# Binder design against an Activator of Hsp90 ATPase homologue 1/2-like C-terminal domain-containing protein

Target, from Actinomycetes: MTTTPSGFFQRRAEGPAVSFQRTFRAPAADVWDAITESDRLARWIGYWTGDPADGHVQFTMNAEGDENMTPARYDIRRCEPPTVLQVHTTDDFGTWDLIAELTEVEGVTTLTLSQIIDDVATIENTGPGWEYYLDRLVAAATGADPELIDFDDYYPAQQAYYLGIQQEVVDAG

Starting 72-residue minibinder: SIREALRELLRAVRRRDREAVVAAIERLIRRLSEEGNPEILEIFLRPPENGAFHPFFLRQAVRRALRILDRR

Computed backbone of the complex, before any changes:
Amino acid sequence: MTTTPSGFFQRRAEGPAVSFQRTFRAPAADVWDAITESDRLARWIGYWTGDPADGHVQFTMNAEGDENMTPARYDIRRCEPPTVLQVHTTDDFGTWDLIAELTEVEGVTTLTLSQIIDDVATIENTGPGWEYYLDRLVAAATGADPELIDFDDYYPAQQAYYLGIQQEVVDAG
Amino acid sequence: SIREALRELLRAVRRRDREAVVAAIERLIRRLSEEGNPEILEIFLRPPENGAFHPFFLRQAVRRALRILDRR
């Protein structure tokens, strides 16, 4: 089954971003739990440990069939349940500044996930990556099996689309 | 072996060690070219520009390669 990329360039107060949207027929609080409760998050991307009251957590990305990634510290920059979460981390591969926003209208919640871009060269990979993980989130939230979603349907199939987004970001700078 | 090279790459990815990742990819590509595994080699000949070896992409690439090896 082919996948259709939908990520888009967005100018934000925080900087240029690539943003992705998914909709859910559910209250914002339910979607919030799916992206913030550790055992719910683990159904689609990974889990966290620690105490968010410390202003950070340790995030471990799921094995997805093998060994987990080592834990990484994610700083919580904003947390306004059930509508805004902003997290931040840095490693040898770059800086990750992610903003999740939920809006609910007439029983339909829209998640907008934005990655603030500091290195445009990563967009061609992280774009398909987020399409993949967000589809796993939708599967988990709707009772489908996230493990049936195959990354091979996203990359390199979506690479050309995200190279186009990369050029939009470059041109806007 | 190719399997050992894939596991070496995966360990480097898990540590988030960019220099080790680059070295492991170079060794893997050399081994794949010498042993003639074009299906797996194709996965790794599409390098992201400017060193965009994203850990999530590399994990998925290694997982796909290991599945290819396990089909025998």
């Amino acid at each position: 089954m082919t996948t259709t990329p939908s990520g888009f360039f967005q100018r934000r107060a925080e900087g240029p971003a690539v943003s992705f949207q998914r909709t859910f027929r559910a209250p914002a609080a339910d979607v919030w739990d799916a992206i913030t409760e550790s055992d719910r998050l683990a159904r689609w991307i990974g889990y966290w440990t620690g105490d968010p009251a410390d202003g950070h957590v340790q995030f471990t990305m799921n094995a997805e069939g093998d060994e987990n990634m080592t834990p990484a510290r994610y700083d919580i920059r904003r947390c306004e349940p059930p509508t805004v979460l902003q997290v931040h981390t840095t490693d040898d591969f770059g800086t990750w500044d992610l903003i999740a926003e939920l809006t609910e209208v007439e029983g339909v919640t829209t998640l907008t996930l934005s990655q603030i871009i500091d290195d445009v060269a990563t967009i061609e990979n992280t774009g398909p990556g987020w399409e993949y993980y967000l589809d796993r989130l939708v599967a988990a939230a709707t009772g489908a099996d996230p493990e049936l979603i195959d990354f091979d349907d996203y990359y390199p199939a979506q690479q050309a689309y995200y190279l186009g987004i990369q050029q939009e970001v470059v041109d806007a700078g | 072996s190719i399997r050992e090279a894939l596991r070496e790459l995966l360990r480097a990815v898990r540590r988030r060690d960019r220099e080790a990742v680059v070295a492991a990819i170079e060794r893997l590509i050399r081994r794949l070219s010498e042993e003639g595994n074009p299906e797996i080699l194709e996965i790794f000949l599409r390098p992201p520009e400017n060193g965009a070896f994203h850990p999530f992409f590399l994990r998925q690439a290694v997982r796909r390669a290991l599945r290819i090896l396990d089909r025998r």

Every structure and binding effect here is predicted, not measured.

## Step 1

Binder loop residue F53 grazes target F93, while Q60, in helix 4, hydrogen-bonds to target E64 and rests against F151. Is predicted binding worse or better with F to K at position 53 and Q to N at position 60?

Result: Worse. No reliable pose emerges, and neither mutation can be blamed alone. The starting design remains the running best.

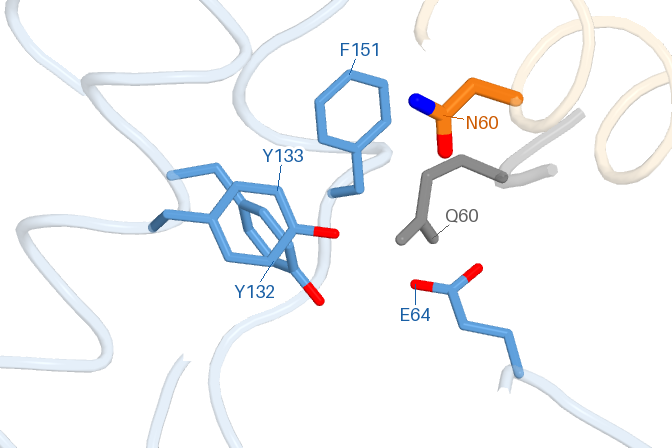
Q to N at position 60 near target E64, Y132, Y133 and F151, with the old side chain gray, the new orange and target residues blue. These views use one predicted model apiece and draw its polar contacts as dashes; some don't hold up in repeat predictions, and the text doesn't count them.

## Step 2

Binder R63, in helix 4, lies against target E64, making a salt bridge and a hydrogen bond to its backbone. Would you expect R to S at position 63 to loosen the binder's hold?

Result: Yes, the predicted hold loosens. The binder's placement becomes uncertain; serine probably lacks the reach and charge to engage E64.

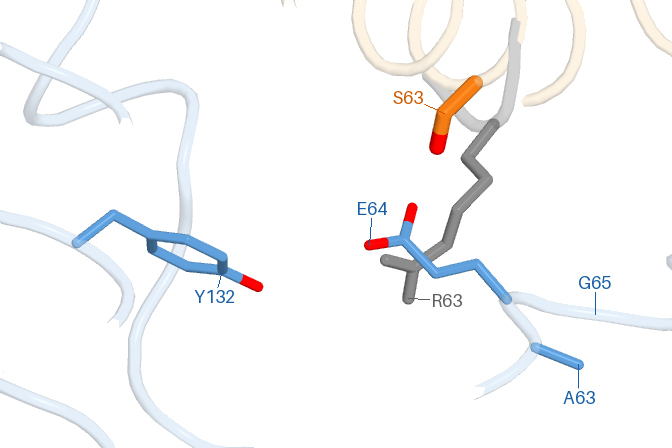
R to S at position 63, near target E64 and Y132.

## Step 3

Binder E49, in helix 3, brushes target A121 and E124; R64, in helix 4, salt-bridges target D152. Give a verdict on E to R at position 49 with R to E at position 64: tighter, looser or the same predicted binding?

Result: Looser, with no dependable pose. Glutamate could repel D152, but the two charge reversals are not separated.

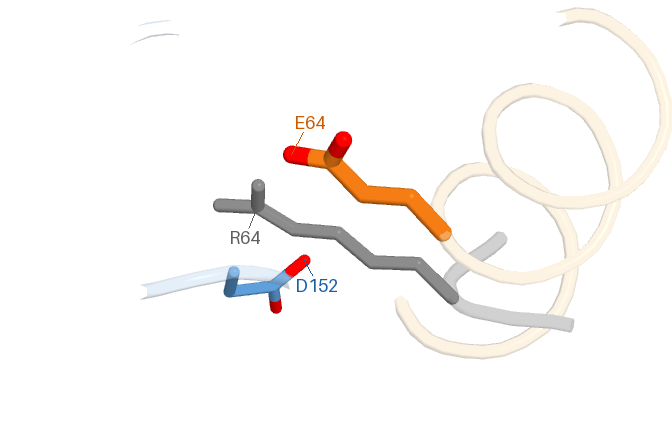
R to E at position 64, beside target D152.

## Step 4

Binder R63 still pairs with target E64. Is R to E at position 63 bad news for predicted binding?

Result: Yes, it's bad news. The complex cannot be modelled with confidence, plausibly because two negative side chains would now meet.

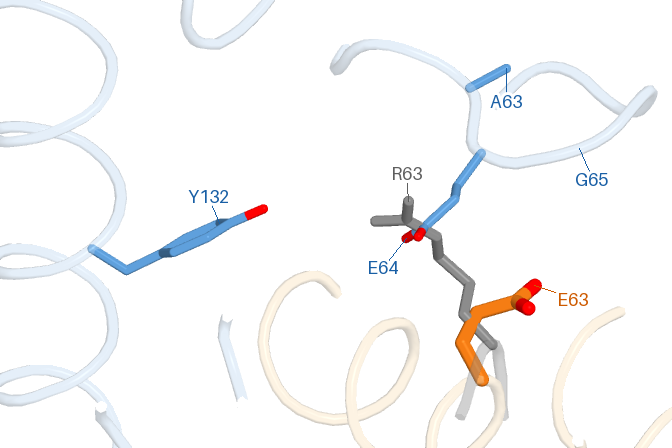
R to E at position 63, near target E64 and Y132.

## Step 5

Besides supplying charge, binder R63 presses against target E64. Is predicted binding worse or better with R to I at position 63?

Result: Worse. No trustworthy pose is found, suggesting that hydrophobic bulk cannot replace the polar contacts.

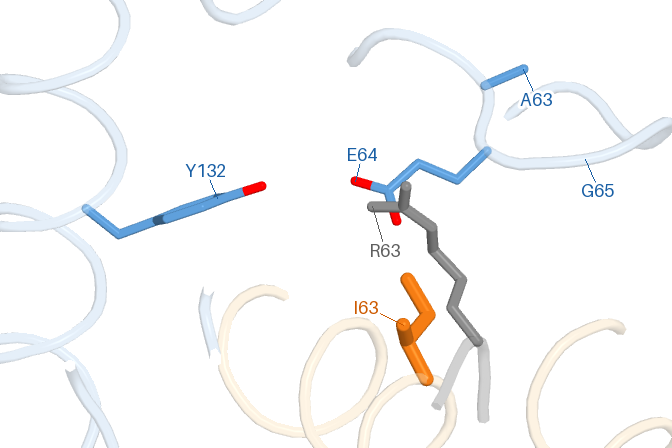
R to I at position 63, near target E64 and Y132.

## Step 6

Binder loop residue R16 hydrogen-bonds to target T70 and salt-bridges D91. Binder R18, in helix 2, touches target F93 and hydrogen-bonds to D92 through its backbone. Would you expect R to H at position 16 with R to Y at position 18 to loosen the hold?

Result: Yes, the predicted hold loosens, and the pose is uncertain. Removing two positive charges beside two aspartates may be responsible.

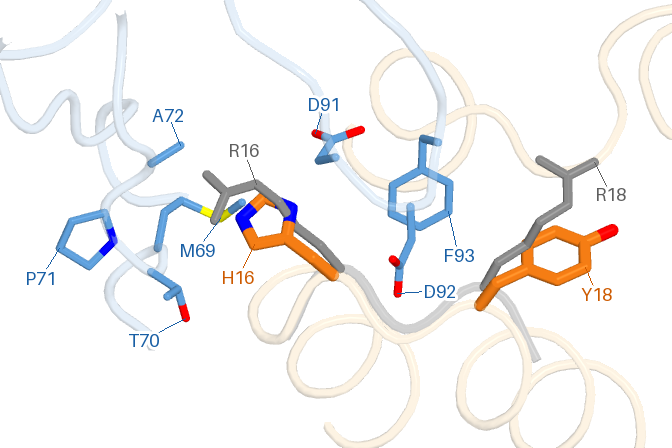
R to H at position 16 and R to Y at position 18, near target T70, D91, D92 and F93.

## Step 7

Binder P48, in helix 3, only skims target E124 and N125. What is your verdict on P to A at position 48: tighter, looser or the same predicted binding?

Result: Far tighter, and this becomes the running best. Alanine makes no lasting target contact, but binder R46 gains a salt bridge to target E124 and binder F56 meets target T126. Binder R16 trades hydrogen bonds to target T70 for packing. Removing proline may let the helix settle and position its neighbors better.

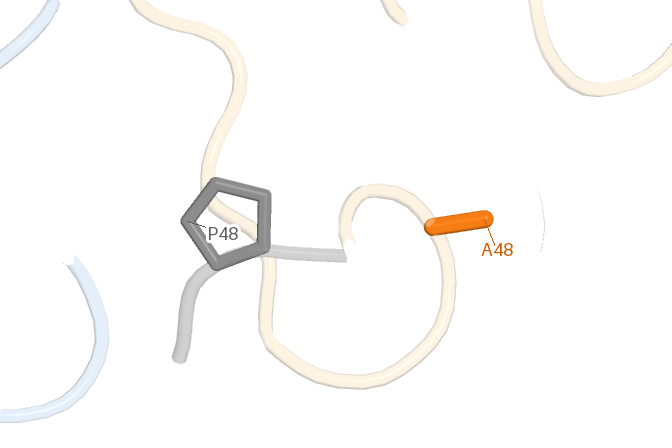
P to A at position 48, with the old binder overlaid on the new pose and no target residue close enough to draw.

## Step 8

In the running best, binder loop residue H54 contacts target F93 and W96, and R63 leans on target E64. Is H to L at position 54 with R to K at position 63 bad news for predicted binding?

Result: No, it's good news, and both mutations carry forward. Leucine settles against target T122 and N125, while lysine hydrogen-bonds to the E64 backbone. Nonpolar packing with positive charge retained may explain the gain, though neither mutation earns separate credit.

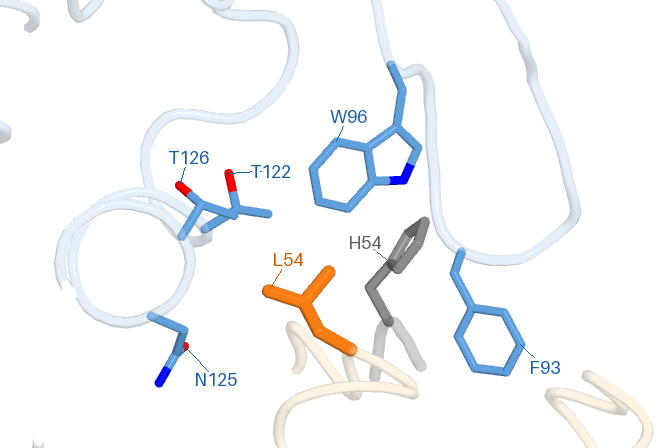
H to L at position 54, among target F93, W96, T122 and N125.

## Step 9

Binder R59, in helix 4, hydrogen-bonds to the backbone of target N62, A63 and E67, salt-bridges E64 and touches D66 and M69. Is predicted binding worse or better with R to A at position 59?

Result: Worse. Alanine merely grazes M69, and binder Q60 and K63 lose their hydrogen bonds to target E64. Arginine probably anchors this acidic loop.

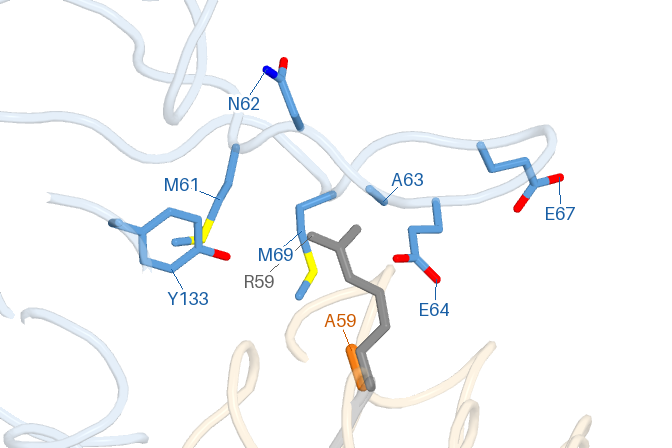
R to A at position 59, near target N62, A63, E64, E67 and M69.

## Step 10

Binder R18 rests against target D92 and F93. Would you expect R to K at position 18 to loosen the hold?

Result: No, the predicted hold is about unchanged, so the running best stays. Lysine keeps both contacts and adds a hydrogen bond to the D92 backbone. Either long, positive side chain seems adequate.

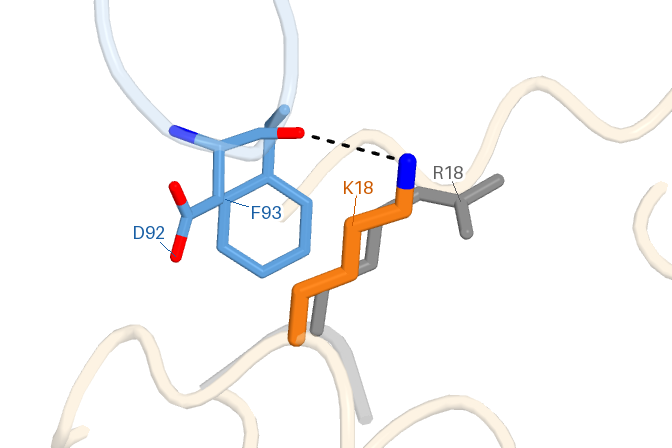
R to K at position 18, beside target D92 and F93.

## Step 11

Binder R14, in helix 1, salt-bridges target D66 and E67, and its backbone hydrogen-bonds to T70. Binder Q60 contacts target E64 and F151. Give a verdict on R to L at position 14 with Q to L at position 60: tighter, looser or the same predicted binding?

Result: About the same; neither is kept. Binder L14 retains the backbone bonds and nestles against target E67 and M69, while L60 meets target Y132 and F151. New packing may offset lost polar contacts.

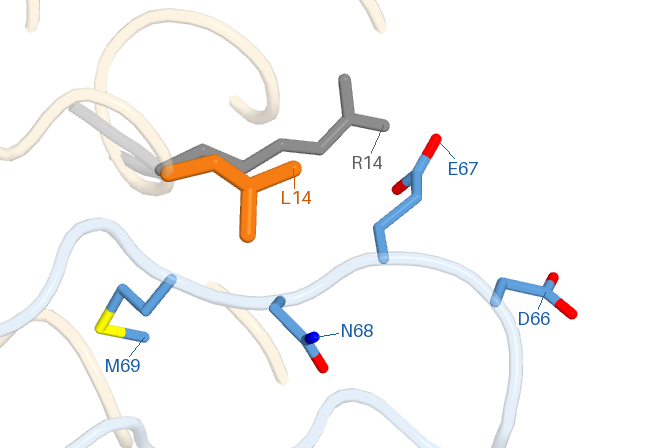
R to L at position 14, near target D66, E67 and M69.

## Step 12

Binder K63 hydrogen-bonds to the backbone of target E64. Is K to I at position 63 bad news for predicted binding?

Result: Yes, it's bad news. Isoleucine scarcely reaches E64, and binder R59 loses hydrogen bonds to target A63 and E67. As in steps 2, 4 and 5, this position appears to need a long, positive side chain.

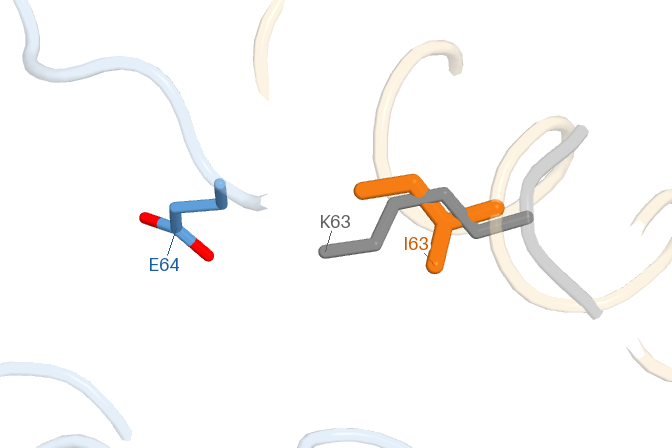
K to I at position 63, beside target E64.

## Step 13

Binder R16 hydrogen-bonds to the backbone of target T70 and P71, touches A72 and salt-bridges D91. Is predicted binding worse or better with R to I at position 16?

Result: Far worse. Isoleucine contacts target M69, T70, D91 and F93, but this packing apparently cannot replace arginine's charge and hydrogen bonds.

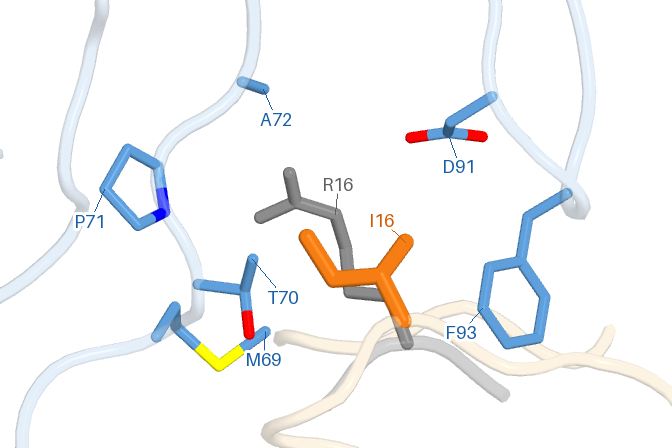
R to I at position 16, among target M69, T70, P71, D91 and F93.

## Step 14

Binder loop residue A52 sits against target T122. Would you expect A to V at position 52 to loosen the hold?

Result: No, the predicted hold tightens, giving a new running best. Valine covers both target A121 and T122, and binder F56 regains contact with target W96. The larger nonpolar side chain probably fills spare room.

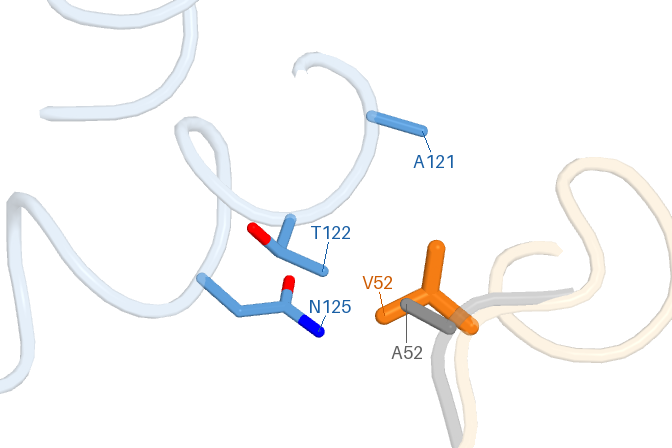
A to V at position 52, near target A121, T122 and N125.

## Step 15

Binder R64 lies against target D152. What is your verdict on R to D at position 64: tighter, looser or the same predicted binding?

Result: Far looser. Aspartate sits close to target D150 and D152, so repulsion is the likely cause, consistent with step 3.

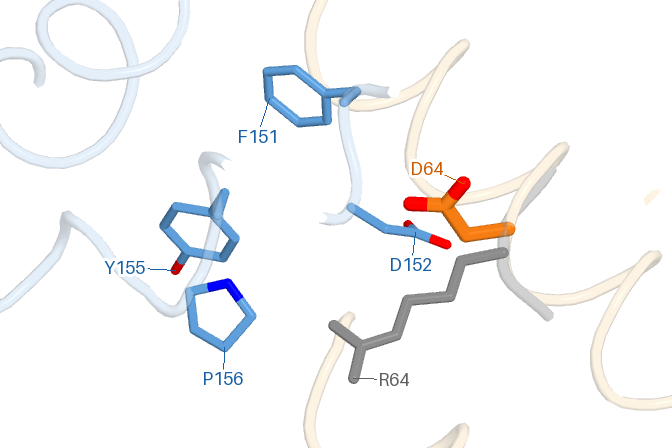
R to D at position 64, near target F151, D152 and Y155.

## Step 16

Binder F57, in helix 4, contacts target N125, F151 and Y155, while R59 grips the target's acidic loop. Is F to Y at position 57 with R to L at position 59 bad news for predicted binding?

Result: Yes, it's bad news. Tyrosine keeps F151 and Y155, but leucine touches only target M69. Step 9 suggests that losing arginine matters; tyrosine's own effect is unresolved.

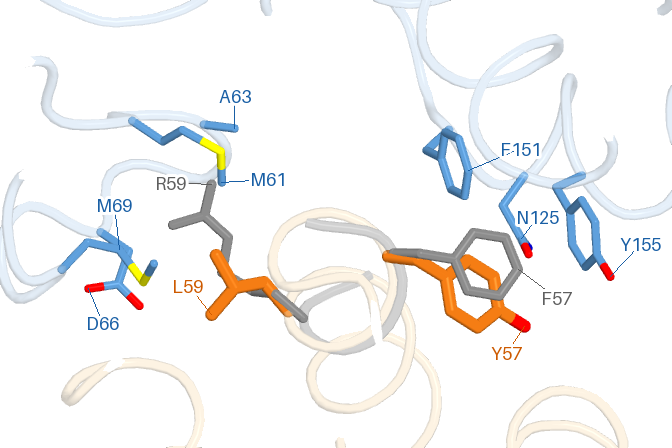
F to Y at position 57 and R to L at position 59, near target M69, N125, F151 and Y155.

## Step 17

Binder P55, in helix 4, rests on target F93. Is predicted binding worse or better with P to Y at position 55?

Result: Worse. Tyrosine keeps F93 and reaches target M69, but binder R59 loses contacts with target M69 and E67. The bulky ring may crowd that arginine.

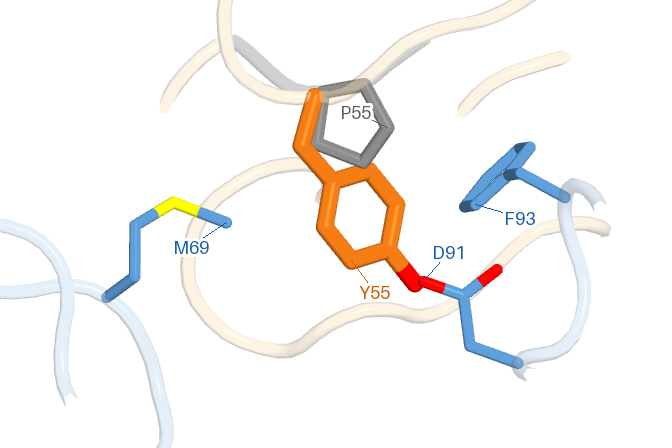
P to Y at position 55, near target M69, D91 and F93.

## Step 18

Binder Q60 hydrogen-bonds to target E64 and touches F151. Would you expect Q to H at position 60 to loosen the hold?

Result: No, the predicted hold is about unchanged, and the mutation is not kept. Histidine contacts target E64, Y132 and F151 and hydrogen-bonds to Y133. Binder R59 loses hydrogen bonds to target N62 and E67, perhaps cancelling any gain.

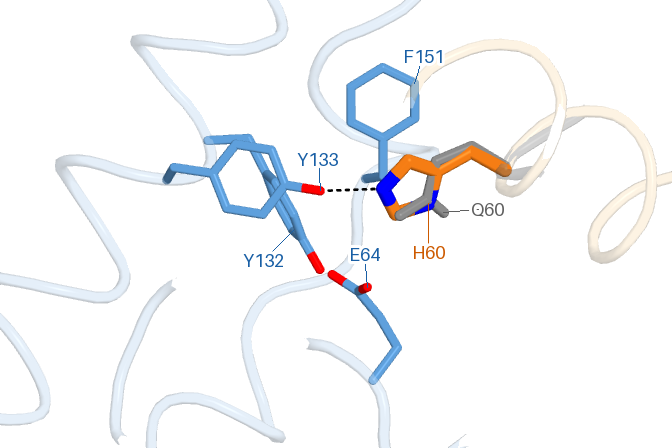
Q to H at position 60, among target E64, Y132, Y133 and F151.

## What the target wants

The overall best, from step 14, is predicted to bind far better than the start, with a confidently modelled interface. It carries P to A at position 48, A to V at position 52, H to L at position 54 and R to K at position 63.

Final binder: SIREALRELLRAVRRRDREAVVAAIERLIRRLSEEGNPEILEIFLRPAENGVFLPFFLRQAVKRALRILDRR

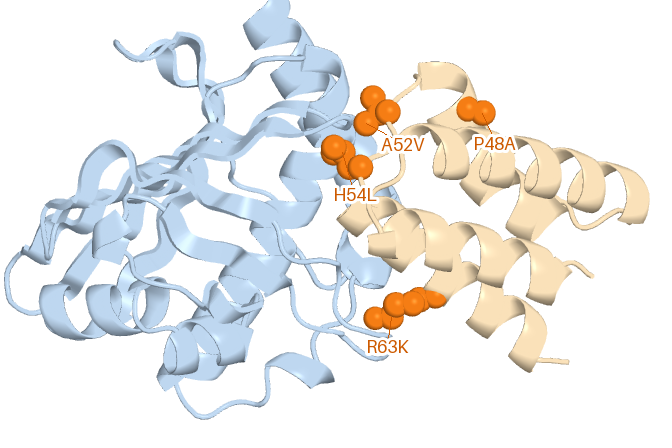
The final complex, target pale blue and binder pale orange, with changed side chains as orange spheres.

The predictions favor long, positive side chains facing the target's acidic patches: binder R16 near target T70 and D91, R59 and K63 at the loop around target E64, and R64 beside target D152.

They also favor a nonpolar center. Binder V52 and L54 cover target T122, and compact P55 meets target F93. Binder F56 and F57 lie against target aromatics including W96, F151 and Y155, although neither was varied alone. Alanine suits binder position 48, probably through helix shape. Position 18 tolerates lysine, and position 60 histidine.

On the binder, the predictions argue against acids at 63 or 64, short or hydrophobic replacements at 16, 59 or 63, proline at 48 and a bulky tyrosine at 55.